The target is a DUF1877 domain-containing protein from Acinetobacter.

Target sequence: MDTLLLSIPPNALEMLILESISVDDVLNSEHIESHLLLGKNWKILQTLLQGSFKSGTSLLALSVQAEHHLAERQKQLTEVRYNTAVRVVEVQEALAKLDIDDFKKHMQTTCLKRLEQEHGIQTESIELQFAELSLVFAQLRNFYEHAAKHTYAVISVTSDNLVPTSLI

Starting minibinder sequence: SARALLDYGRDILAHLPPDAKEDKAELERVMREFVDSGGSPRTARRLMPVIIRLDAKVLRYRAAQ

Predicted structure:
Amino acid sequence: MDTLLLSIPPNALEMLILESISVDDVLNSEHIESHLLLGKNWKILQTLLQGSFKSGTSLLALSVQAEHHLAERQKQLTEVRYNTAVRVVEVQEALAKLDIDDFKKHMQTTCLKRLEQEHGIQTESIELQFAELSLVFAQLRNFYEHAAKHTYAVISVTSDNLVPTSLI
Amino acid sequence: SARALLDYGRDILAHLPPDAKEDKAELERVMREFVDSGGSPRTARRLMPVIIRLDAKVLRYRAAQ
Repeated sequence: MDTLLLSIPPNALEMLILESISVDDVLNSEHIESHLLLGKNWKILQTLLQGSFKSGTSLLALSVQAEHHLAERQKQLTEVRYNTAVRVVEVQEALAKLDIDDFKKHMQTTCLKRLEQEHGIQTESIELQFAELSLVFAQLRNFYEHAAKHTYAVISVTSDNLVPTSLI
Repeated sequence: SARALLDYGRDILAHLPPDAKEDKAELERVMREFVDSGGSPRTARRLMPVIIRLDAKVLRYRAAQ
């Protein structure tokens, strides 16, 4: 299971909502301005962003899985959600306020707690996982910075079979 | 879908400038018509242009801050 982020112009979001284009049309890159595949550790990143705030629905959490339901594909276990362009600006502002070094300390603490719970197994895997999370977090900030600058909407696609034709 | 369109309208309502009382009332009115019709295509065609126009206003307002 993975999560793909797509930036699209607001008019493509409008067409999706009015169902004049399909989710498959978007996934085949007719409308994609940029994309970010979060990778296998996307849930850890989401948990860290949610866990930075005790309220369940923070702006940071919306950076991974978007706010509003758009579509669901039960056969493929696919969930599609959207952030409006104005919400994208707010999400970018929240991401920009995070101290990168402080957030990396939170990632390290989370990885060390998991290592202690697993009795120190797979130390090399945890170091690689931390490096991958740090890279994806930097990519997430850049993705939202670019989307906010251009007033794009963002689509989040969570699926077990995430292979967009345009991204192969 | 009707839910996705209403969610978009609510997002815009939450972000309208504090002094945009007439815009707020217009958006609320067309959203109510959309709900009362059961999400008909006719009322969606009235609702979406209002959302588009006000989305642009909200984005301009934030850029001026």

All structures and binding outcomes described here are computational predictions, and none was measured in an experiment.

## Variant 1: H15Q

Swapping the binder's H15 for glutamine made predicted affinity fall sharply. In the starting design, this histidine on the binder's first helix lay against V86 and E90 of a target helix and hydrogen-bonded to E90. Glutamine can also form hydrogen bonds, but it is more flexible and has no ring. The variant could not be placed reliably on the target, so the cause of the fall remained unclear.

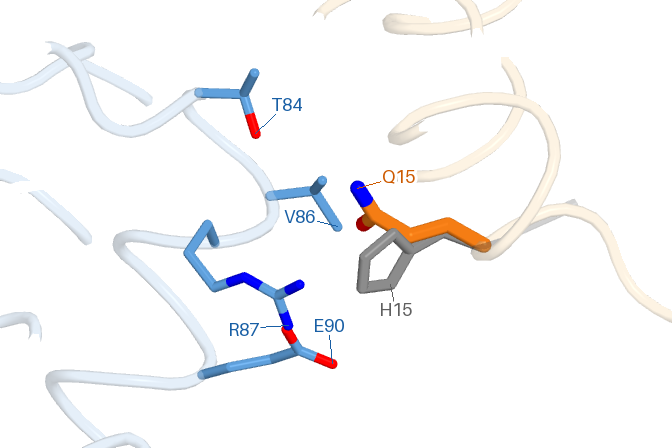
H15Q laid onto the earlier design's pose near target T84, V86, R87 and E90, with the old side chain gray, the new one orange and the target's residues blue. Dashes in these pictures mark polar contacts in a single prediction; only those that persist from model to model count as bonds in the text.

## Variant 2: H15R

With H15R, the design ranked far worse than the start. A positive charge might seem a natural partner for the target's E90, yet no convincing complex emerged. Arginine is much longer than histidine, and the target's own R87 is nearby, so crowding or charge repulsion may have outweighed any attraction.

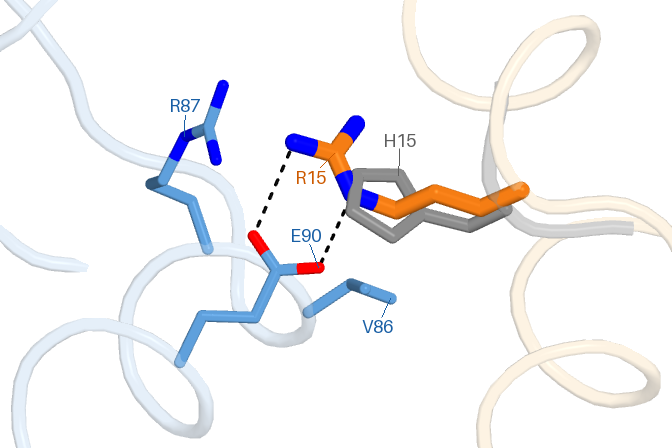
H15R shown with target V86, R87 and E90.

## Variant 3: D7E

Predicted affinity decreased steeply with D7E. The binder's D7, also on the first helix, had rested against H68 on a target strand. Glutamate keeps the charge and adds only one methylene group, but the binding arrangement became uncertain. The shorter side chain may have fitted better, although the original contact did not explain so large an effect.

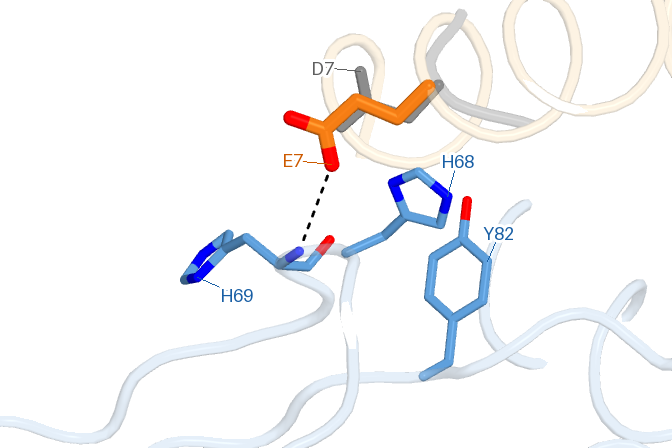
D7E beside target H68, H69 and Y82.

## Variant 4: Y8D/V58L/L59P

The triple swap Y8D/V58L/L59P ranked far worse, and the starting design remained the best so far. The binder's Y8 had covered target L13, E14, I17 and T84, with its backbone hydrogen-bonded to Y82. On the binder's third helix, V58 had touched target V86, while L59 met both A85 and V86.

No dependable model of the new complex was obtained. Aspartate put a charge where a ring had met largely nonpolar surface, and proline tends to disrupt helices. Either could have hurt, but the three swaps could not be judged separately.

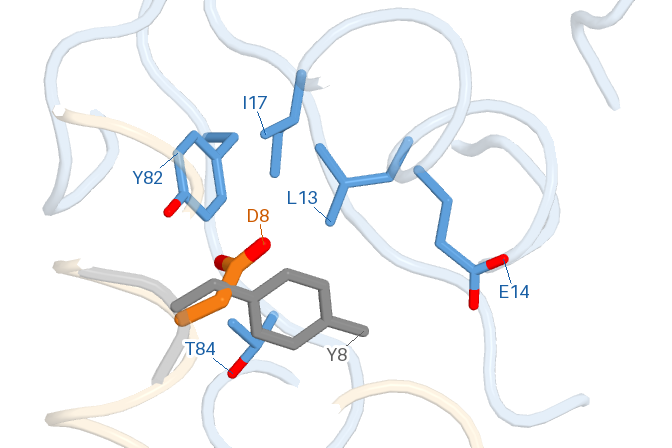
Y8D laid onto the earlier design's pose among target L13, E14, I17, Y82 and T84.

## Variant 5: D11E

Predicted affinity rose with D11E, which became the best design so far. The binder's D11, on the first helix, had hydrogen-bonded to target H68 and T84 and leaned on T84, despite lying near the like-charged E67. Glutamate preserved all of this and also reached target R87. Elsewhere, the binder's Y8 lost contact with target L13.

The extra length probably let the acid approach a positive neighbor without giving up its existing partners. The same chemical change had fared badly at position 7, so how conservative a swap is depends on its surroundings.

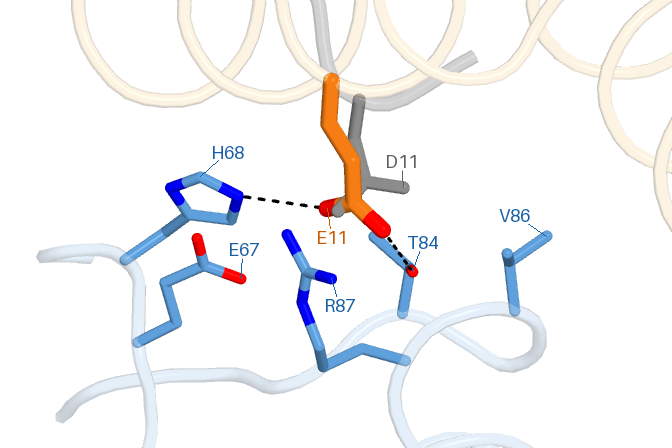
D11E with target E67, H68, T84, V86 and R87.

## Variant 6: Y8F

Y8F ranked worse than the D11E design it was made from. Like tyrosine, phenylalanine lay against target I17 and T84, and the hydrogen bond from its backbone to Y82 survived. The contacts therefore did not explain the decline. Tyrosine's hydroxyl may have suited this partly polar site, but no specific bond to it was identified.

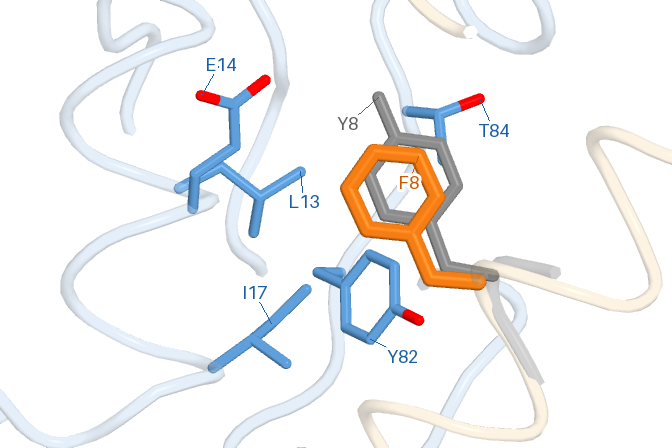
Y8F among target L13, E14, I17, Y82 and T84.

## Variant 7: E11L

Replacing the binder's E11 with leucine caused a large fall in predicted affinity. Leucine would relieve any repulsion from target E67, but its side chain cannot hydrogen-bond to H68 or T84 and offers no charge to complement R87. The complex was no longer modelled with confidence, suggesting that these polar interactions were worth more than the repulsion cost.

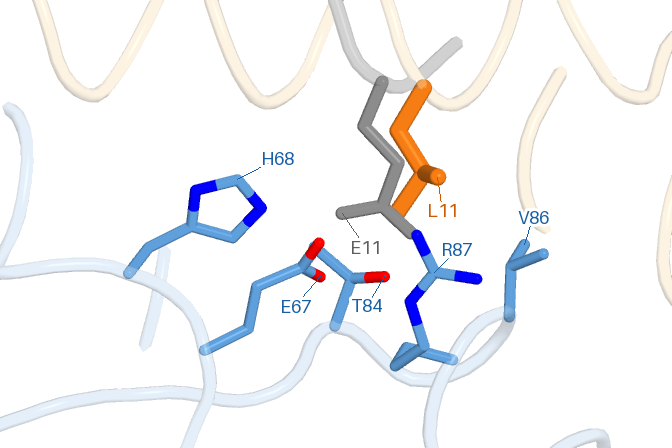
E11L near target E67, H68, T84, V86 and R87.

## Variant 8: E11L/A44L/L59A

E11L/A44L/L59A ranked far below the best design so far. Besides removing the acid at binder position 11, it enlarged A44, a third-helix residue that had only grazed target L18, and shortened L59, which had covered target A85 and V86. The prediction settled on no trustworthy arrangement. Since E11L alone had already caused a large fall, the result said little about the other two swaps.

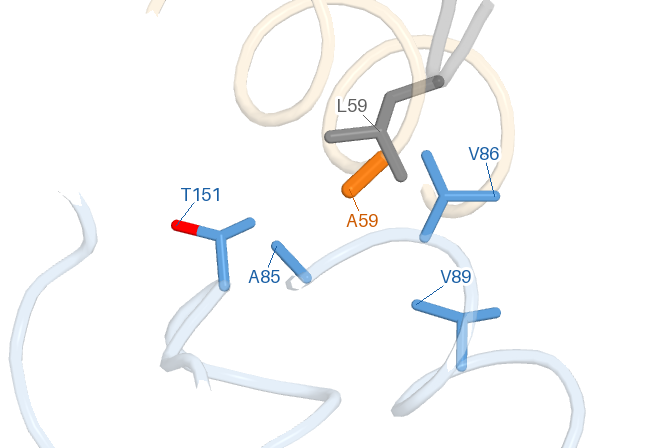
L59A shown with target A85, V86, V89 and T151.

## Variant 9: S1N

Predicted affinity decreased with S1N, so the D11E design stayed ahead. In that design, S1 in the binder's N-terminal loop made a backbone-to-backbone hydrogen bond with target I17 and another from its backbone to E19. Asparagine kept the E19 bond and pressed against E19 and A71, but lost the bond to I17. The binder's R3 also left target H69, while its Y8 regained L13.

The larger side chain may have shifted the end of the chain, with the new contacts failing to make up for those lost.

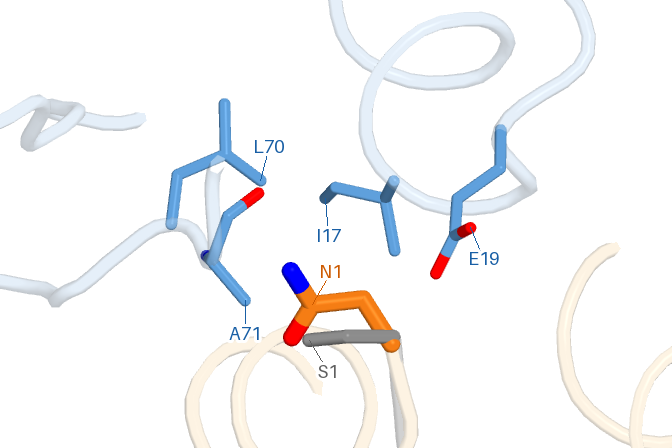
S1N beside target I17, E19, L70 and A71.

## Variant 10: Y8L

A steep drop in predicted affinity followed Y8L, and the binder's position on the target became uncertain. Leucine is hydrophobic, but it lacks the broad, flat ring that tyrosine had laid against target I17 and T84. Together with the milder loss for phenylalanine, this suggested that aromatic shape mattered at binder position 8, and that nonpolar character alone was not enough.

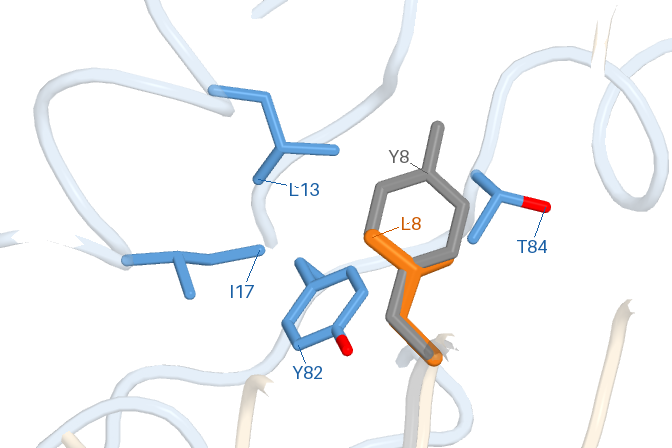
Y8L laid onto the earlier design's pose near target L13, I17, Y82 and T84.

## Variant 11: L5K/D7K/E11I

The combination L5K/D7K/E11I ranked far worse. All three swaps lay on the binder's first helix. They put a charge where L5 had touched target I17, reversed the charge beside target H68, and removed the carboxylate that had bonded to H68 and T84. No reliable complex was predicted. Isoleucine may have failed for the same reason as leucine at position 11, but either lysine could also have contributed.

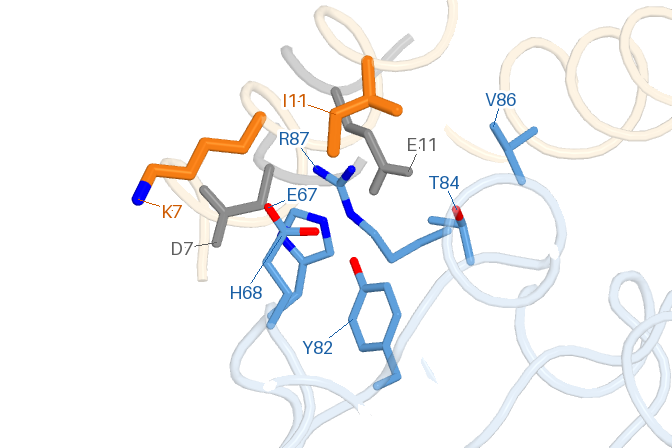
E11I and D7K with target E67, H68, Y82, T84, V86 and R87.

## Variant 12: L5A

L5A raised predicted affinity substantially and joined D11E in the best design so far. The binder's L5 had sat against target I17, which alanine only brushed. Other parts of the interface gained: the binder's Y8 recovered target L13, its E11 formed a salt bridge with R87, and its I52 reached P10.

A plausible reading is that leucine's bulk had kept the binder from settling fully onto the target. Alanine also favors helix formation. A residue can touch the target and still be larger than is best for the interface as a whole.

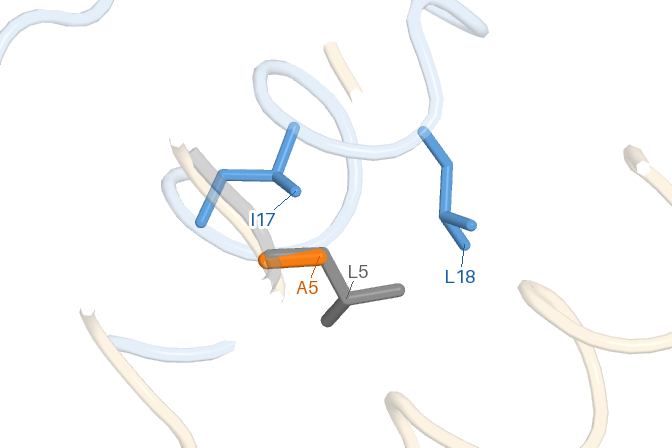
L5A next to target I17 and L18.

## Variant 13: Y8K/M48L/P49K

Predicted affinity fell far below that of the L5A/D11E design with Y8K/M48L/P49K. The binder's Y8 had been nestled among target L13, I17, Y82 and T84. On its third helix, M48 had spanned target E14, I17 and L18, while P49 lay at the fringe of E14.

The variant gave no credible bound structure. Losing the ring at position 8 was a likely cause, given Y8L, but the effects of the other two swaps were not isolated.

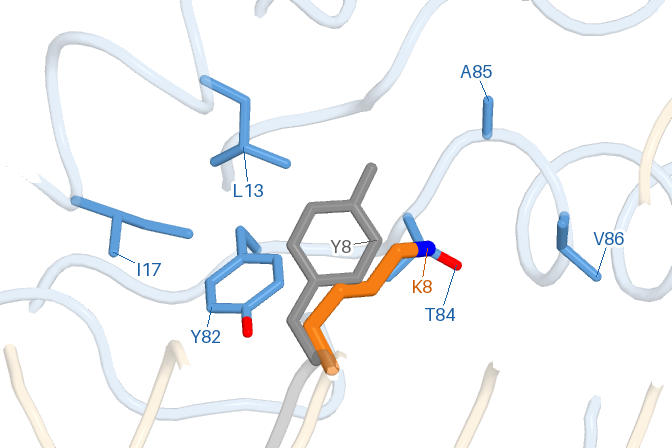
Y8K laid onto the earlier design's pose with target L13, I17, Y82, T84, A85 and V86.

## Variant 14: P49A/I52M/D55Q

P49A/I52M/D55Q ranked better, and all three third-helix swaps were carried forward alongside L5A/D11E. Alanine at binder position 49 stayed as marginal to target E14 as proline had been, and M52 kept isoleucine's contacts with P10 and E14. D55 had only skimmed target T84, A85 and V86, whereas Q55 made firm contact with V86. The binder's R45 also gained target L18, while its L59 lost V89 and T151.

A longer, uncharged side chain may have suited the nonpolar V86, and removing proline may have steadied the helix. No single swap could be credited, because none was tested alone.

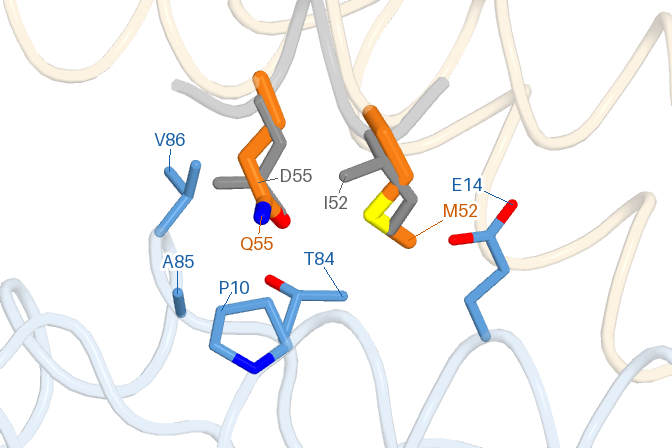
I52M and D55Q with target P10, E14, T84, A85 and V86.

## Variant 15: A4W

With A4W, predicted affinity decreased. A4, on the binder's first helix, had touched target I17 and hydrogen-bonded through its backbone to Y82. Tryptophan retained both interactions, reached target H69 and L70, and added a hydrogen bond to the L70 backbone. The binder's L59 regained T151 as well.

However, the backbone bond between binder S1 and target I17 disappeared, as it had with S1N. The bulky ring may have displaced the N-terminus, costing more than its added contacts returned.

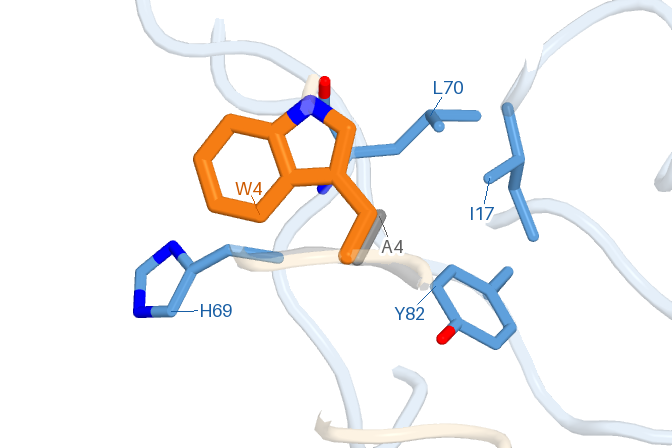
A4W among target I17, H69, L70 and Y82.

## Variant 16: H15D

H15D left predicted affinity essentially unchanged and was not kept. Aspartate at binder position 15 still touched target V86, but lost histidine's contact and hydrogen bond with E90. That bond was apparently dispensable in this design, so its loss is a doubtful explanation for H15Q and H15R. A compact side chain may matter more here, although those two swaps were made in the starting design, which may have been less tolerant.

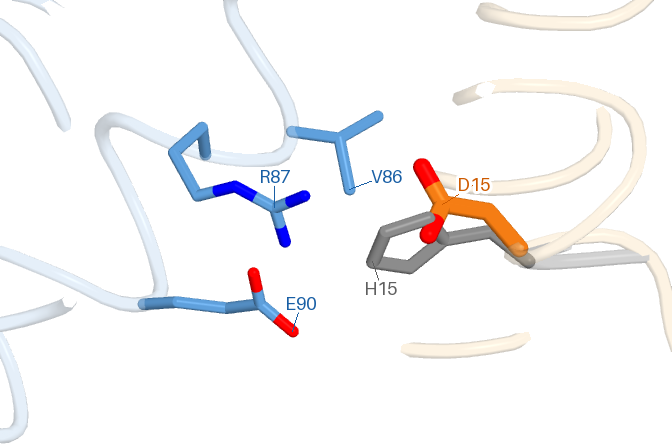
H15D near target V86, R87 and E90.

## What this target wants from a binder

The best design overall was variant 14, which carried L5A/D11E/P49A/I52M/D55Q. It ranked far better than the start, and its interface was predicted with confidence.

Final sequence: SARAALDYGREILAHLPPDAKEDKAELERVMREFVDSGGSPRTARRLMAVIMRLQAKVLRYRAAQ

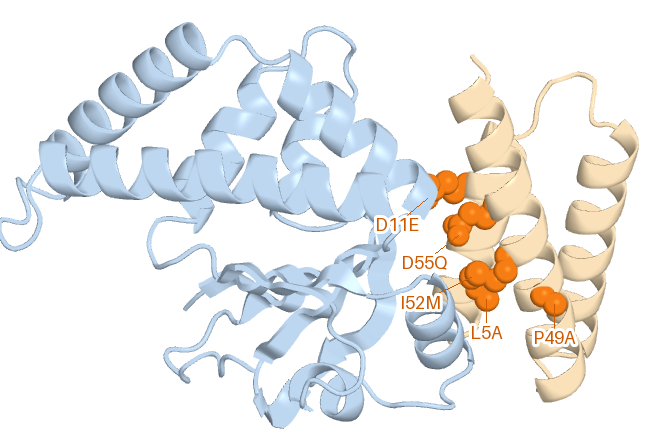
The whole final complex, with the target pale blue, the binder pale orange and the side chains that differ from the start as orange spheres.

On the binder's first helix, the predictions favor tyrosine at position 8, against target L13, I17, Y82 and T84, and glutamate at 11, bonding to H68, T84 and R87. They favor the short aspartate at 7 beside target H68, alanines at 4 and 5 near I17, and serine at 1 with its backbone bonded to I17 and E19. At position 15, next to target V86, histidine and aspartate ranked alike.

The third helix supplied the rest of the modelled interface. Binder R45, M48 and M52 covered the target helix bearing P10, E14, I17 and L18. Q55, V58 and L59 gathered around target V86, while R62 touched V89 and formed salt bridges with E90 and E93. This suggests mostly uncharged side chains over the nonpolar patches and a positive one by the acidic pair, though none of these positions was varied alone.

The predictions argue against losing the aromatic ring at binder position 8, putting a hydrophobic residue at 11, lengthening the side chains at 7 or 15, and adding bulk at 1, 4 or 5. They favor a close overall fit, even where that means giving up an individual contact.